# Side-chain replacements in a nanobody against a Paracoccaceae GntR family transcriptional regulator

Target sequence: MPDLDADPVAPSETSAPAPQGPLHEQVFRRLSADLMAGRFAAGQKLPLRALAVEMGTSLMPVRDAVQRLESLGALVSTPGRTMMVPQLSSEERADLIRLRMLLETETVHAAAERRSEEDLADLSEDNAAMRIAAERGDTTAFLAANLRFHRGLAAAARIHFLEALLDPLWMRLGPVVRELTPDRANMLRTTDYHDQILRALLRRDGAAAQAALSADVMDGVQAITAGALPQG

Starting nanobody, numbered sequentially along the chain: QVQLVESGGGLVQPGGSLRLSCVDSRSISGYDLMNWYRQAPGKERELVAALVIGDVGVYADSVKGRFTISRDNAKNTVYLQMRDLKPEDTAVYYCNLLLLLSSGGDPWGQGTQVTVSS

Predicted starting complex, target first:
Amino acid sequence: MPDLDADPVAPSETSAPAPQGPLHEQVFRRLSADLMAGRFAAGQKLPLRALAVEMGTSLMPVRDAVQRLESLGALVSTPGRTMMVPQLSSEERADLIRLRMLLETETVHAAAERRSEEDLADLSEDNAAMRIAAERGDTTAFLAANLRFHRGLAAAARIHFLEALLDPLWMRLGPVVRELTPDRANMLRTTDYHDQILRALLRRDGAAAQAALSADVMDGVQAITAGALPQG
Amino acid sequence: QVQLVESGGGLVQPGGSLRLSCVDSRSISGYDLMNWYRQAPGKERELVAALVIGDVGVYADSVKGRFTISRDNAKNTVYLQMRDLKPEDTAVYYCNLLLLLSSGGDPWGQGTQVTVSS
Repeated sequence: MPDLDADPVAPSETSAPAPQGPLHEQVFRRLSADLMAGRFAAGQKLPLRALAVEMGTSLMPVRDAVQRLESLGALVSTPGRTMMVPQLSSEERADLIRLRMLLETETVHAAAERRSEEDLADLSEDNAAMRIAAERGDTTAFLAANLRFHRGLAAAARIHFLEALLDPLWMRLGPVVRELTPDRANMLRTTDYHDQILRALLRRDGAAAQAALSADVMDGVQAITAGALPQG
Repeated sequence: QVQLVESGGGLVQPGGSLRLSCVDSRSISGYDLMNWYRQAPGKERELVAALVIGDVGVYADSVKGRFTISRDNAKNTVYLQMRDLKPEDTAVYYCNLLLLLSSGGDPWGQGTQVTVSS
């Protein structure tokens, strides 16, 4: 019986290596960071073979990583079975911001109380990198540093489960913020809000930290919901 | 009120070195962020080096490996050591403090000219 189901690959499965832990995890971590930092556009297709070539690996670790991203809602499959970055409606974008606000205001309140001196140093470094990128109009570097800043706030909060809740939200938001193509004035204003967050954290003032983060997020909401509004 | 005075600019050939100084009239806090900006004619001002909390230097890609920011608290001075200078480094250089412990203005110096020409 001729059968195309017969697998022509006969790897050393009787001596199969340990699970492919580090490689598929490396691919997952890299793709997650790229999504969150806005390195992929909304609606961009991510063919598995192209990703495997780019990452210097076989198809299996890439397939495992993108399936995991699909289960988190950060990627969607297309009818051709190619993974794609989701295109979010205005309502979905507003709901992401609402959930961000709920989680991140608690984050910065706790971060103000629990941050270390090392947390302050890391946050100030990331905001300086953001300002350098903003002044050059380097949106890619700006978004990457902004992600590091917000992840640094989450780490400083010392709340179990927090990053696992926030990461999928940031994975969905990254492509949206990239599409908005924030101008230099918008990017610099973001760094000013982050300086206000740093001032609050330095003083361990949770309420001031919440106010500064709320202003940062709400400024982004205007850009997301109203399109090209003037910056000031 | 904080007053910042820059010095050390000048004319230099490509590949040369300069050290800029920025003297603060008062003591510098470990939480004051120290910045060097530059502005070339007809361009926006850009941050090229920052000394952040913990005395970590952060640099624009165009100057990484060539510029070093540092401070000497005993002299209330921030330095920008510039090496391997290129014509595109020609600009007015400004120092700036970001005063994290106070609300209010972030003081700027008057600037010092750096010209790199063959």

All structures and outcomes here were computed, so experiments might show different effects on binding.

## Step 1: Tyr31 to Phe, Leu99 to Tyr, Asp106 to Asn

The variant was predicted to bind far worse than the starting design, which remained the template. In CDR1, Tyr31 had hydrogen-bonded to target Glu117 and rested against Leu202. In CDR3, Leu99 had grazed target Arg199, while Asp106 formed a salt bridge with it. Losing the hydroxyl and the charge may explain why no reliable pose emerged.

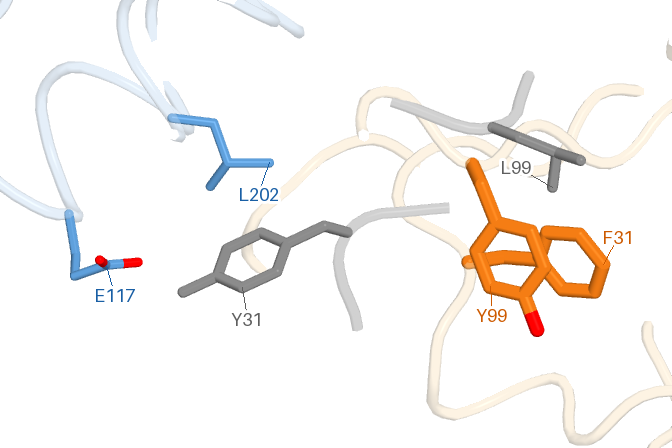
Tyr31 to Phe and Leu99 to Tyr are overlaid on the earlier pose near target Glu117 and Leu202, with old side chains gray, new ones orange and target residues blue. Dashes in these pictures mark polar contacts in a single prediction; the text counts only contacts that most of the models share.

## Step 2: Val56 to Ile, Leu98 to Ile, Leu99 to Asp

The modelled interface improved greatly, making this the template. In CDR2, Val56 had only brushed target Glu125, whereas the longer Ile packed against Glu125 and Ala121. In CDR3, position 98 loosened its contact with target Asp195, and Asp99 still only skimmed Arg199. Fuller packing and an acid near arginine plausibly helped, though their contributions could not be separated.

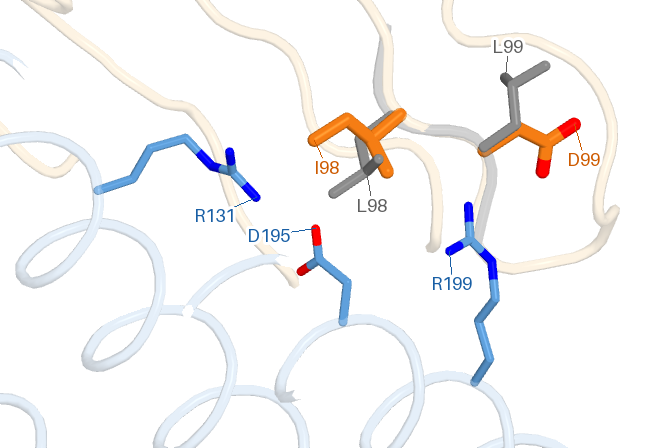
Leu98 to Ile and Leu99 to Asp are shown beside target Arg131, Asp195 and Arg199.

## Step 3: Ala50 to Val, Ile98 to Tyr, Leu100 to Tyr

The predicted effect was strongly negative, with no dependable pose, and the template stood. Ala50 in CDR2 had lightly touched target Ala128, while Ile98 and Leu100 lay near target Asp195 and Arg199. Every replacement added bulk, so crowding was a possible cause.

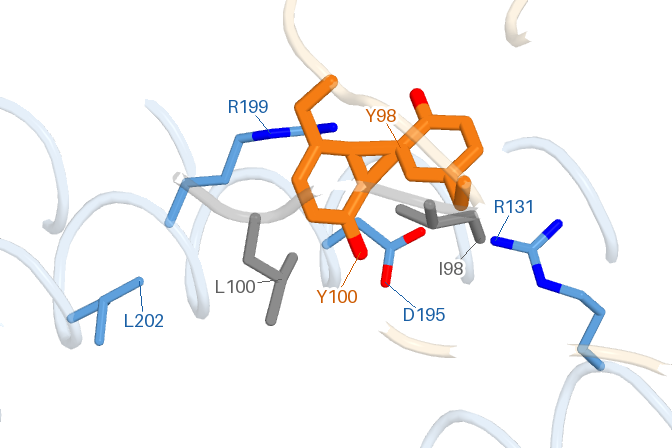
Ile98 to Tyr and Leu100 to Tyr are overlaid on the earlier pose near target Asp195, Arg199 and Leu202.

## Step 4: Gly54 to Phe, Ile56 to Val, Asp99 to Leu

This combination badly underperformed the template in silico and was dropped. Phe54 in CDR2 packed against target Glu117, Glu118 and Ala121, where glycine had scarcely reached Ala121. Val56 lost the contact with Ala121, and Leu99 gave up the charge but made a backbone hydrogen bond to target Arg199. The new contacts apparently could not offset these reversions, or the ring suited its acidic neighbours poorly.

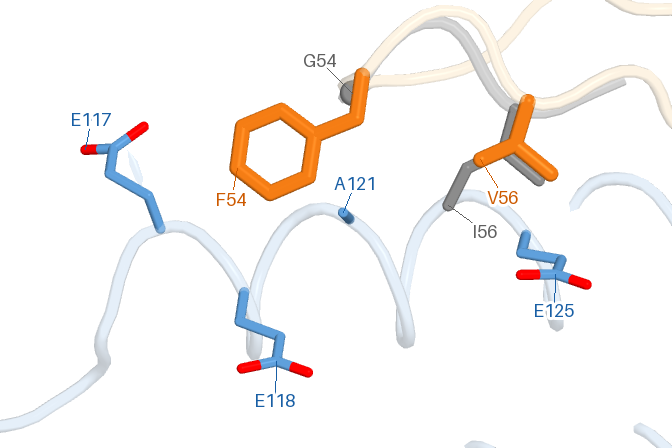
Gly54 to Phe and Ile56 to Val are shown against target Glu117, Glu118, Ala121 and Glu125.

## Step 5: Tyr31 to Thr, Ile98 to Val

Predicted binding was much worse, leaving the template unchanged and the variant's placement uncertain. Threonine kept a hydroxyl but probably lacked the tyrosine's reach to target Glu117 and Leu202. Valine shortened a side chain already only grazing target Asp195.

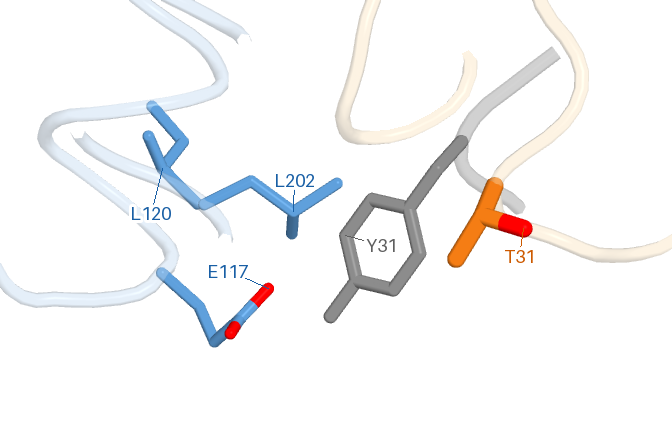
Tyr31 to Thr is overlaid on the earlier pose near target Glu117, Leu120 and Leu202.

## Step 6: Ile28 to Leu, Gly57 to Ala

The modelled interface deteriorated sharply, no trustworthy pose remained, and the pair was discarded. Neither Ile28 in CDR1 nor Gly57 in CDR2 had steadily touched the target, so contacts offered no explanation. Loop shape may have changed.

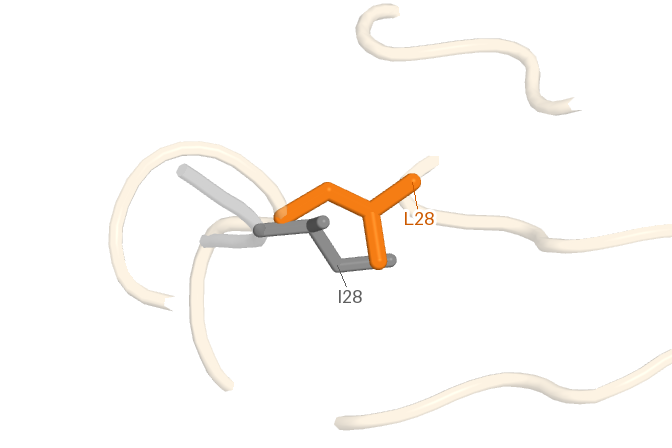
Ile28 to Leu is overlaid on the earlier pose, with no target residue close enough to draw.

## Step 7: Val58 to Ile, Leu100 to Tyr, Asp106 to Gly

These replacements had a large negative predicted effect and were not kept. Val58 in CDR2 had nestled among target Glu125, Ala128, Ala129 and Ile132, perhaps with little room to spare. Tyrosine enlarged position 100, and glycine removed the acid paired with target Arg199. Without a credible pose, the cause stayed unresolved.

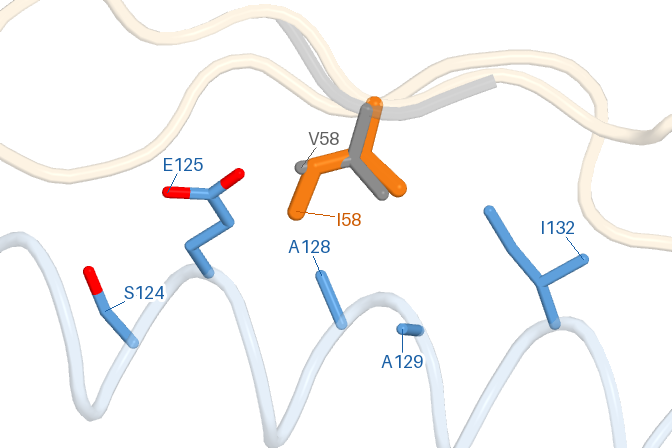
Val58 to Ile is overlaid on the earlier pose among target Glu125, Ala128, Ala129 and Ile132.

## Step 8: Ala50 to Thr, Val58 to Ile

In silico, the pair fell far short of the template, which was retained. Both replacements enlarged side chains facing target Ala128, and the variant could not be placed reliably. As in steps 3 and 7, this suggested limited space along that helix.

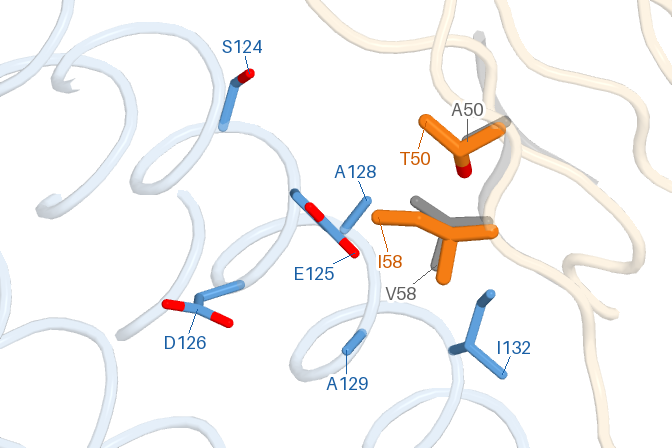
Ala50 to Thr and Val58 to Ile are overlaid on the earlier pose near target Glu125, Ala128 and Ile132.

## Step 9: Leu33 to Ile, Gly54 to Arg

The resulting nanobody was predicted to bind better and became the template. Arg54 packed against target Ala121, which glycine had only brushed. Its charge may have suited nearby target Glu117 and Glu118, although no salt bridge appeared. In CDR1, Ile33 kept leucine's faint contact with target Ser124 but lost that with Asp195.

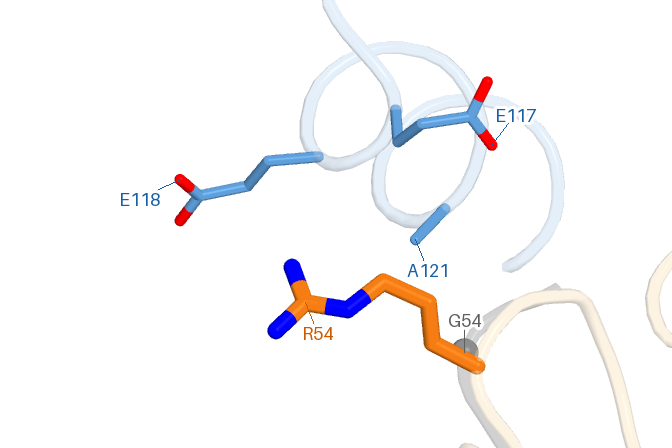
Gly54 to Arg is shown beside target Glu117, Glu118 and Ala121.

## Step 10: Ser103 to Asp, Gly105 to Pro

The predicted effect was positive, and both replacements entered the template. Neither CDR3 position had steadily contacted the target, but Asp103 now formed a salt bridge with target Arg199. Pro105 still made no lasting contact, though it may have stiffened the loop.

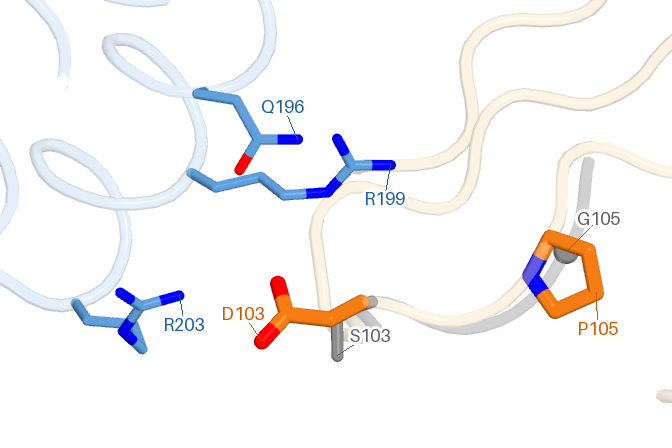
Ser103 to Asp and Gly105 to Pro are shown near target Gln196, Arg199 and Arg203.

## Step 11: Tyr31 to Asp, Ile33 to Gln, Ile53 to Met

The modelled interface deteriorated severely, so the template was kept. Aspartate put a negative charge where tyrosine had bonded to target Glu117, inviting repulsion. Glutamine made position 33 polar near target Ser124, and flexible methionine replaced a CDR2 isoleucine packed against target Leu120, Ala121 and Ser124. No convincing pose was found.

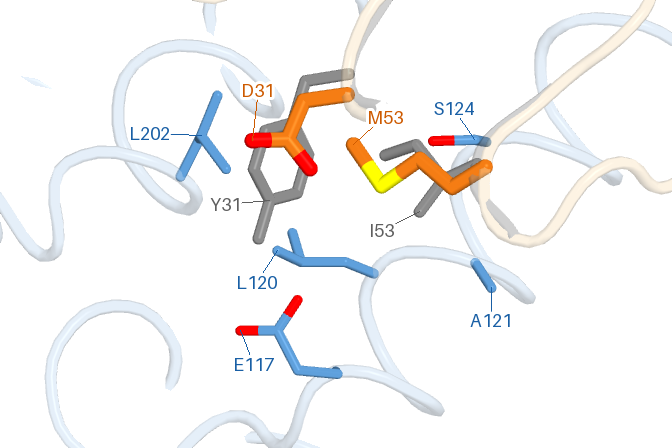
Tyr31 to Asp and Ile53 to Met are shown with target Glu117, Leu120, Ser124 and Leu202.

## Step 12: Ile53 to Val, Asp103 to Glu

This variant underperformed in silico and was set aside. Val53 preserved isoleucine's packing partners and backbone hydrogen bond to target Ser124, though with less bulk. The longer Glu103 paired with target Arg203 instead of Arg199. Either thinner packing or the switch of partner could have been responsible.

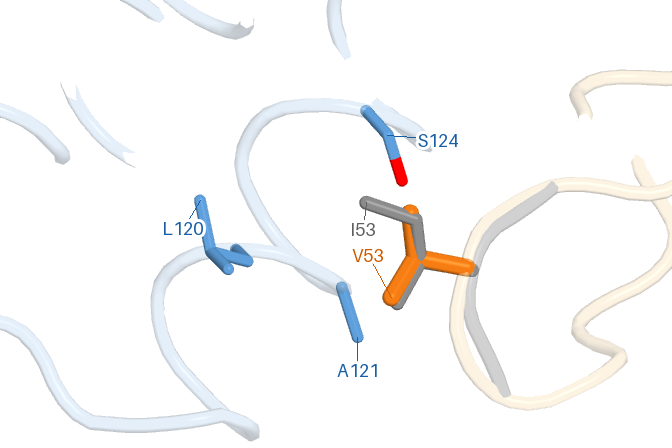
Ile53 to Val is shown against target Leu120, Ala121 and Ser124.

## Step 13: Arg54 to Phe, Ile56 to Thr

Binding was predicted to be far worse, and the template stayed. Phe54 added packing against target Glu117 but removed the positive charge, while the smaller, polar Thr56 hardly reached target Glu125. In the framework, Tyr37 and Arg45 lost their contacts with target Glu135. A new salt bridge from binder Asp61 to target Arg136, and Arg45's separation from like-charged target Arg184, apparently did not compensate.

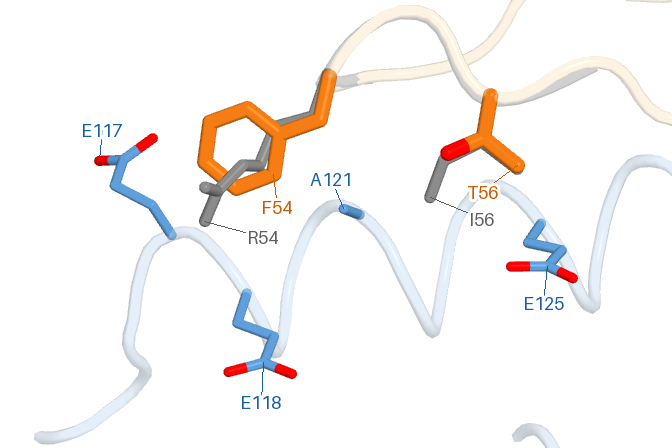
Arg54 to Phe and Ile56 to Thr are shown near target Glu117, Ala121 and Glu125.

## Step 14: Ile53 to Leu, Leu101 to Phe

A strongly negative predicted effect ruled out this pair. Leu53 kept isoleucine's contacts, and Phe101 in CDR3 lay against target Leu202 as leucine had. However, binder Ile98 and Leu100 lost the packing they had by then established against target Asp195 and Arg199, respectively. Asp103 gained a salt bridge to target Arg203, suggesting that CDR3 had shifted.

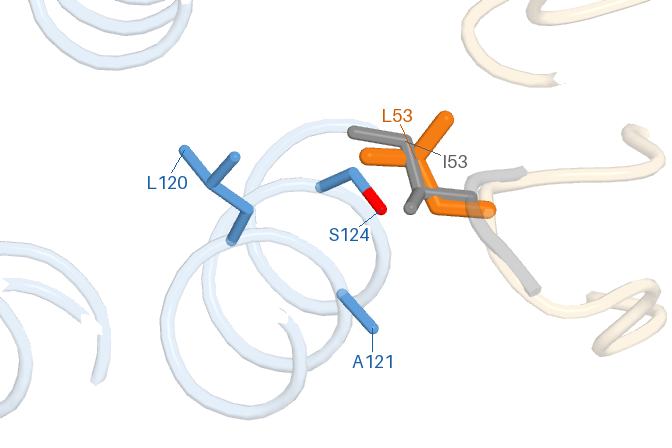
Ile53 to Leu is shown against target Leu120, Ala121 and Ser124.

## Step 15: Leu101 to Asn, Gly104 to Leu

The template far outperformed this variant in silico and was retained. Polar asparagine was probably a poor substitute for leucine against target Leu202. Gly104 had made no steady contact, but its flexibility may have mattered to CDR3. The variant's pose was unresolved.

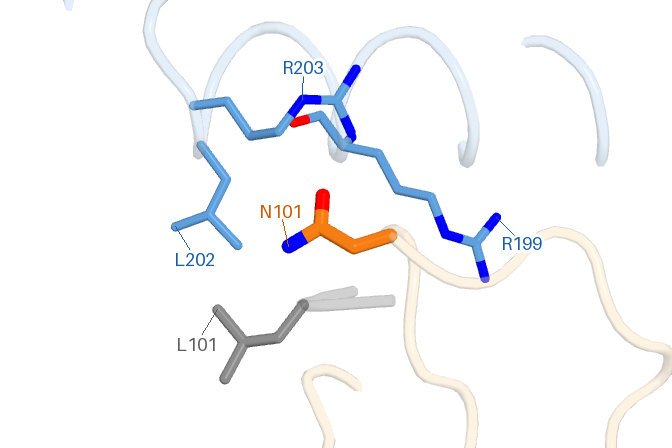
Leu101 to Asn is overlaid on the earlier pose near target Arg199, Leu202 and Arg203.

## Step 16: Tyr31 to Gly, Val52 to Ile

With these replacements, which were not kept, the modelled interface deteriorated greatly and no reliable pose survived. Glycine removed the side chain that had spanned target Glu117 and Leu202. Isoleucine may also have crowded CDR2, where Val52 had packed against target Ser124 and Glu125.

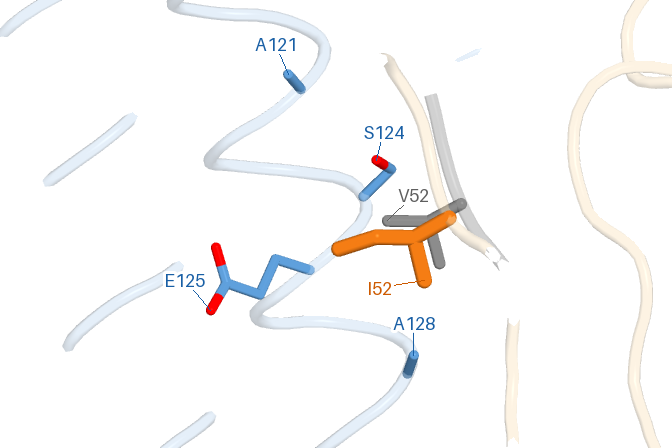
Val52 to Ile is overlaid on the earlier pose near target Ala121, Ser124, Glu125 and Ala128.

## Step 17: Val58 to Lys, Tyr59 to Ile

The variant was predicted to bind much worse, lacked a dependable pose and did not replace the template. Long, charged lysine probably fitted poorly where valine had met target Ala128, Ala129 and Ile132, despite nearby Glu125. Neighbouring Tyr59 had only brushed target Ile132.

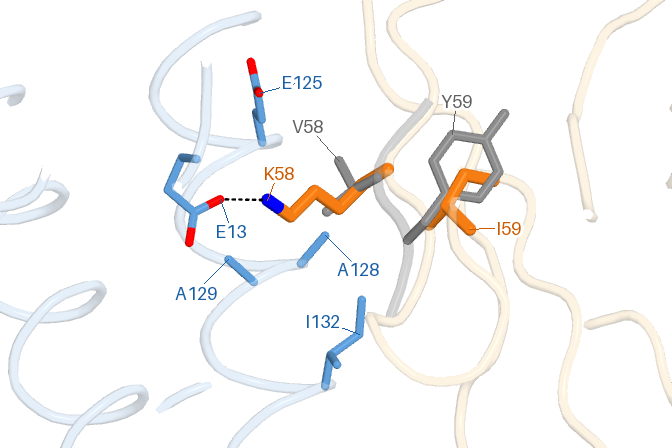
Val58 to Lys and Tyr59 to Ile are shown near target Glu125, Ala128, Ala129 and Ile132.

## The final design

The best design combined the replacements of steps 2, 9 and 10. It was predicted to bind far better than the start, and its interface was modelled with confidence.

Final sequence: QVQLVESGGGLVQPGGSLRLSCVDSRSISGYDIMNWYRQAPGKERELVAALVIRDIGVYADSVKGRFTISRDNAKNTVYLQMRDLKPEDTAVYYCNLIDLLSDGPDPWGQGTQVTVSS

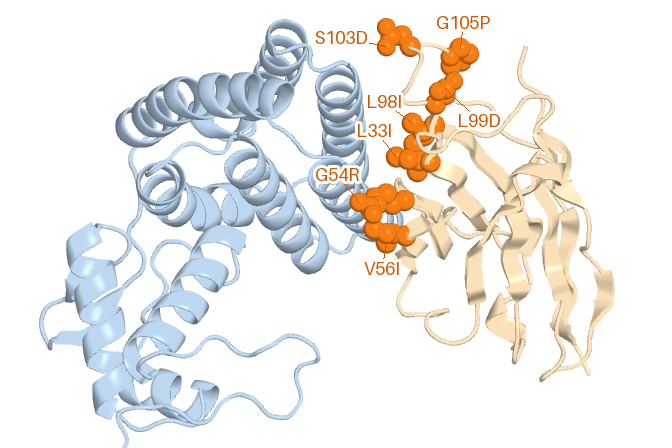
The whole final complex is shown with the target pale blue, the binder pale orange and side chains that differ from the start as orange spheres.

## What the predictions favor for this target

Because replacements always came in groups, preferences at single positions remained inferences. Along the target helix from Glu117 to Ile132, the predictions favored Tyr31 for its reach and hydroxyl, compact Ala50, Val52 and Val58, branched hydrophobic Ile53 and Ile56, and arginine at 54. Binder framework residues 37 and 44 to 47 extended the interface to target Arg131, Ile132, Glu135, Arg136 and Arg184 through packing and salt bridges.

Across target Asp195 to Leu202, they favored aliphatic Ile98, Leu100 and Leu101, with aspartates around target Arg199. Binder Asp103 and Asp106 formed salt bridges to that arginine, while Asp99 and Ser102 made backbone hydrogen bonds.

The modelled results argued against replacing Tyr31, enlarging positions 50, 52 or 58, shrinking Ile56, placing aromatic rings at 54 or 98 to 101, and removing the CDR3 acids.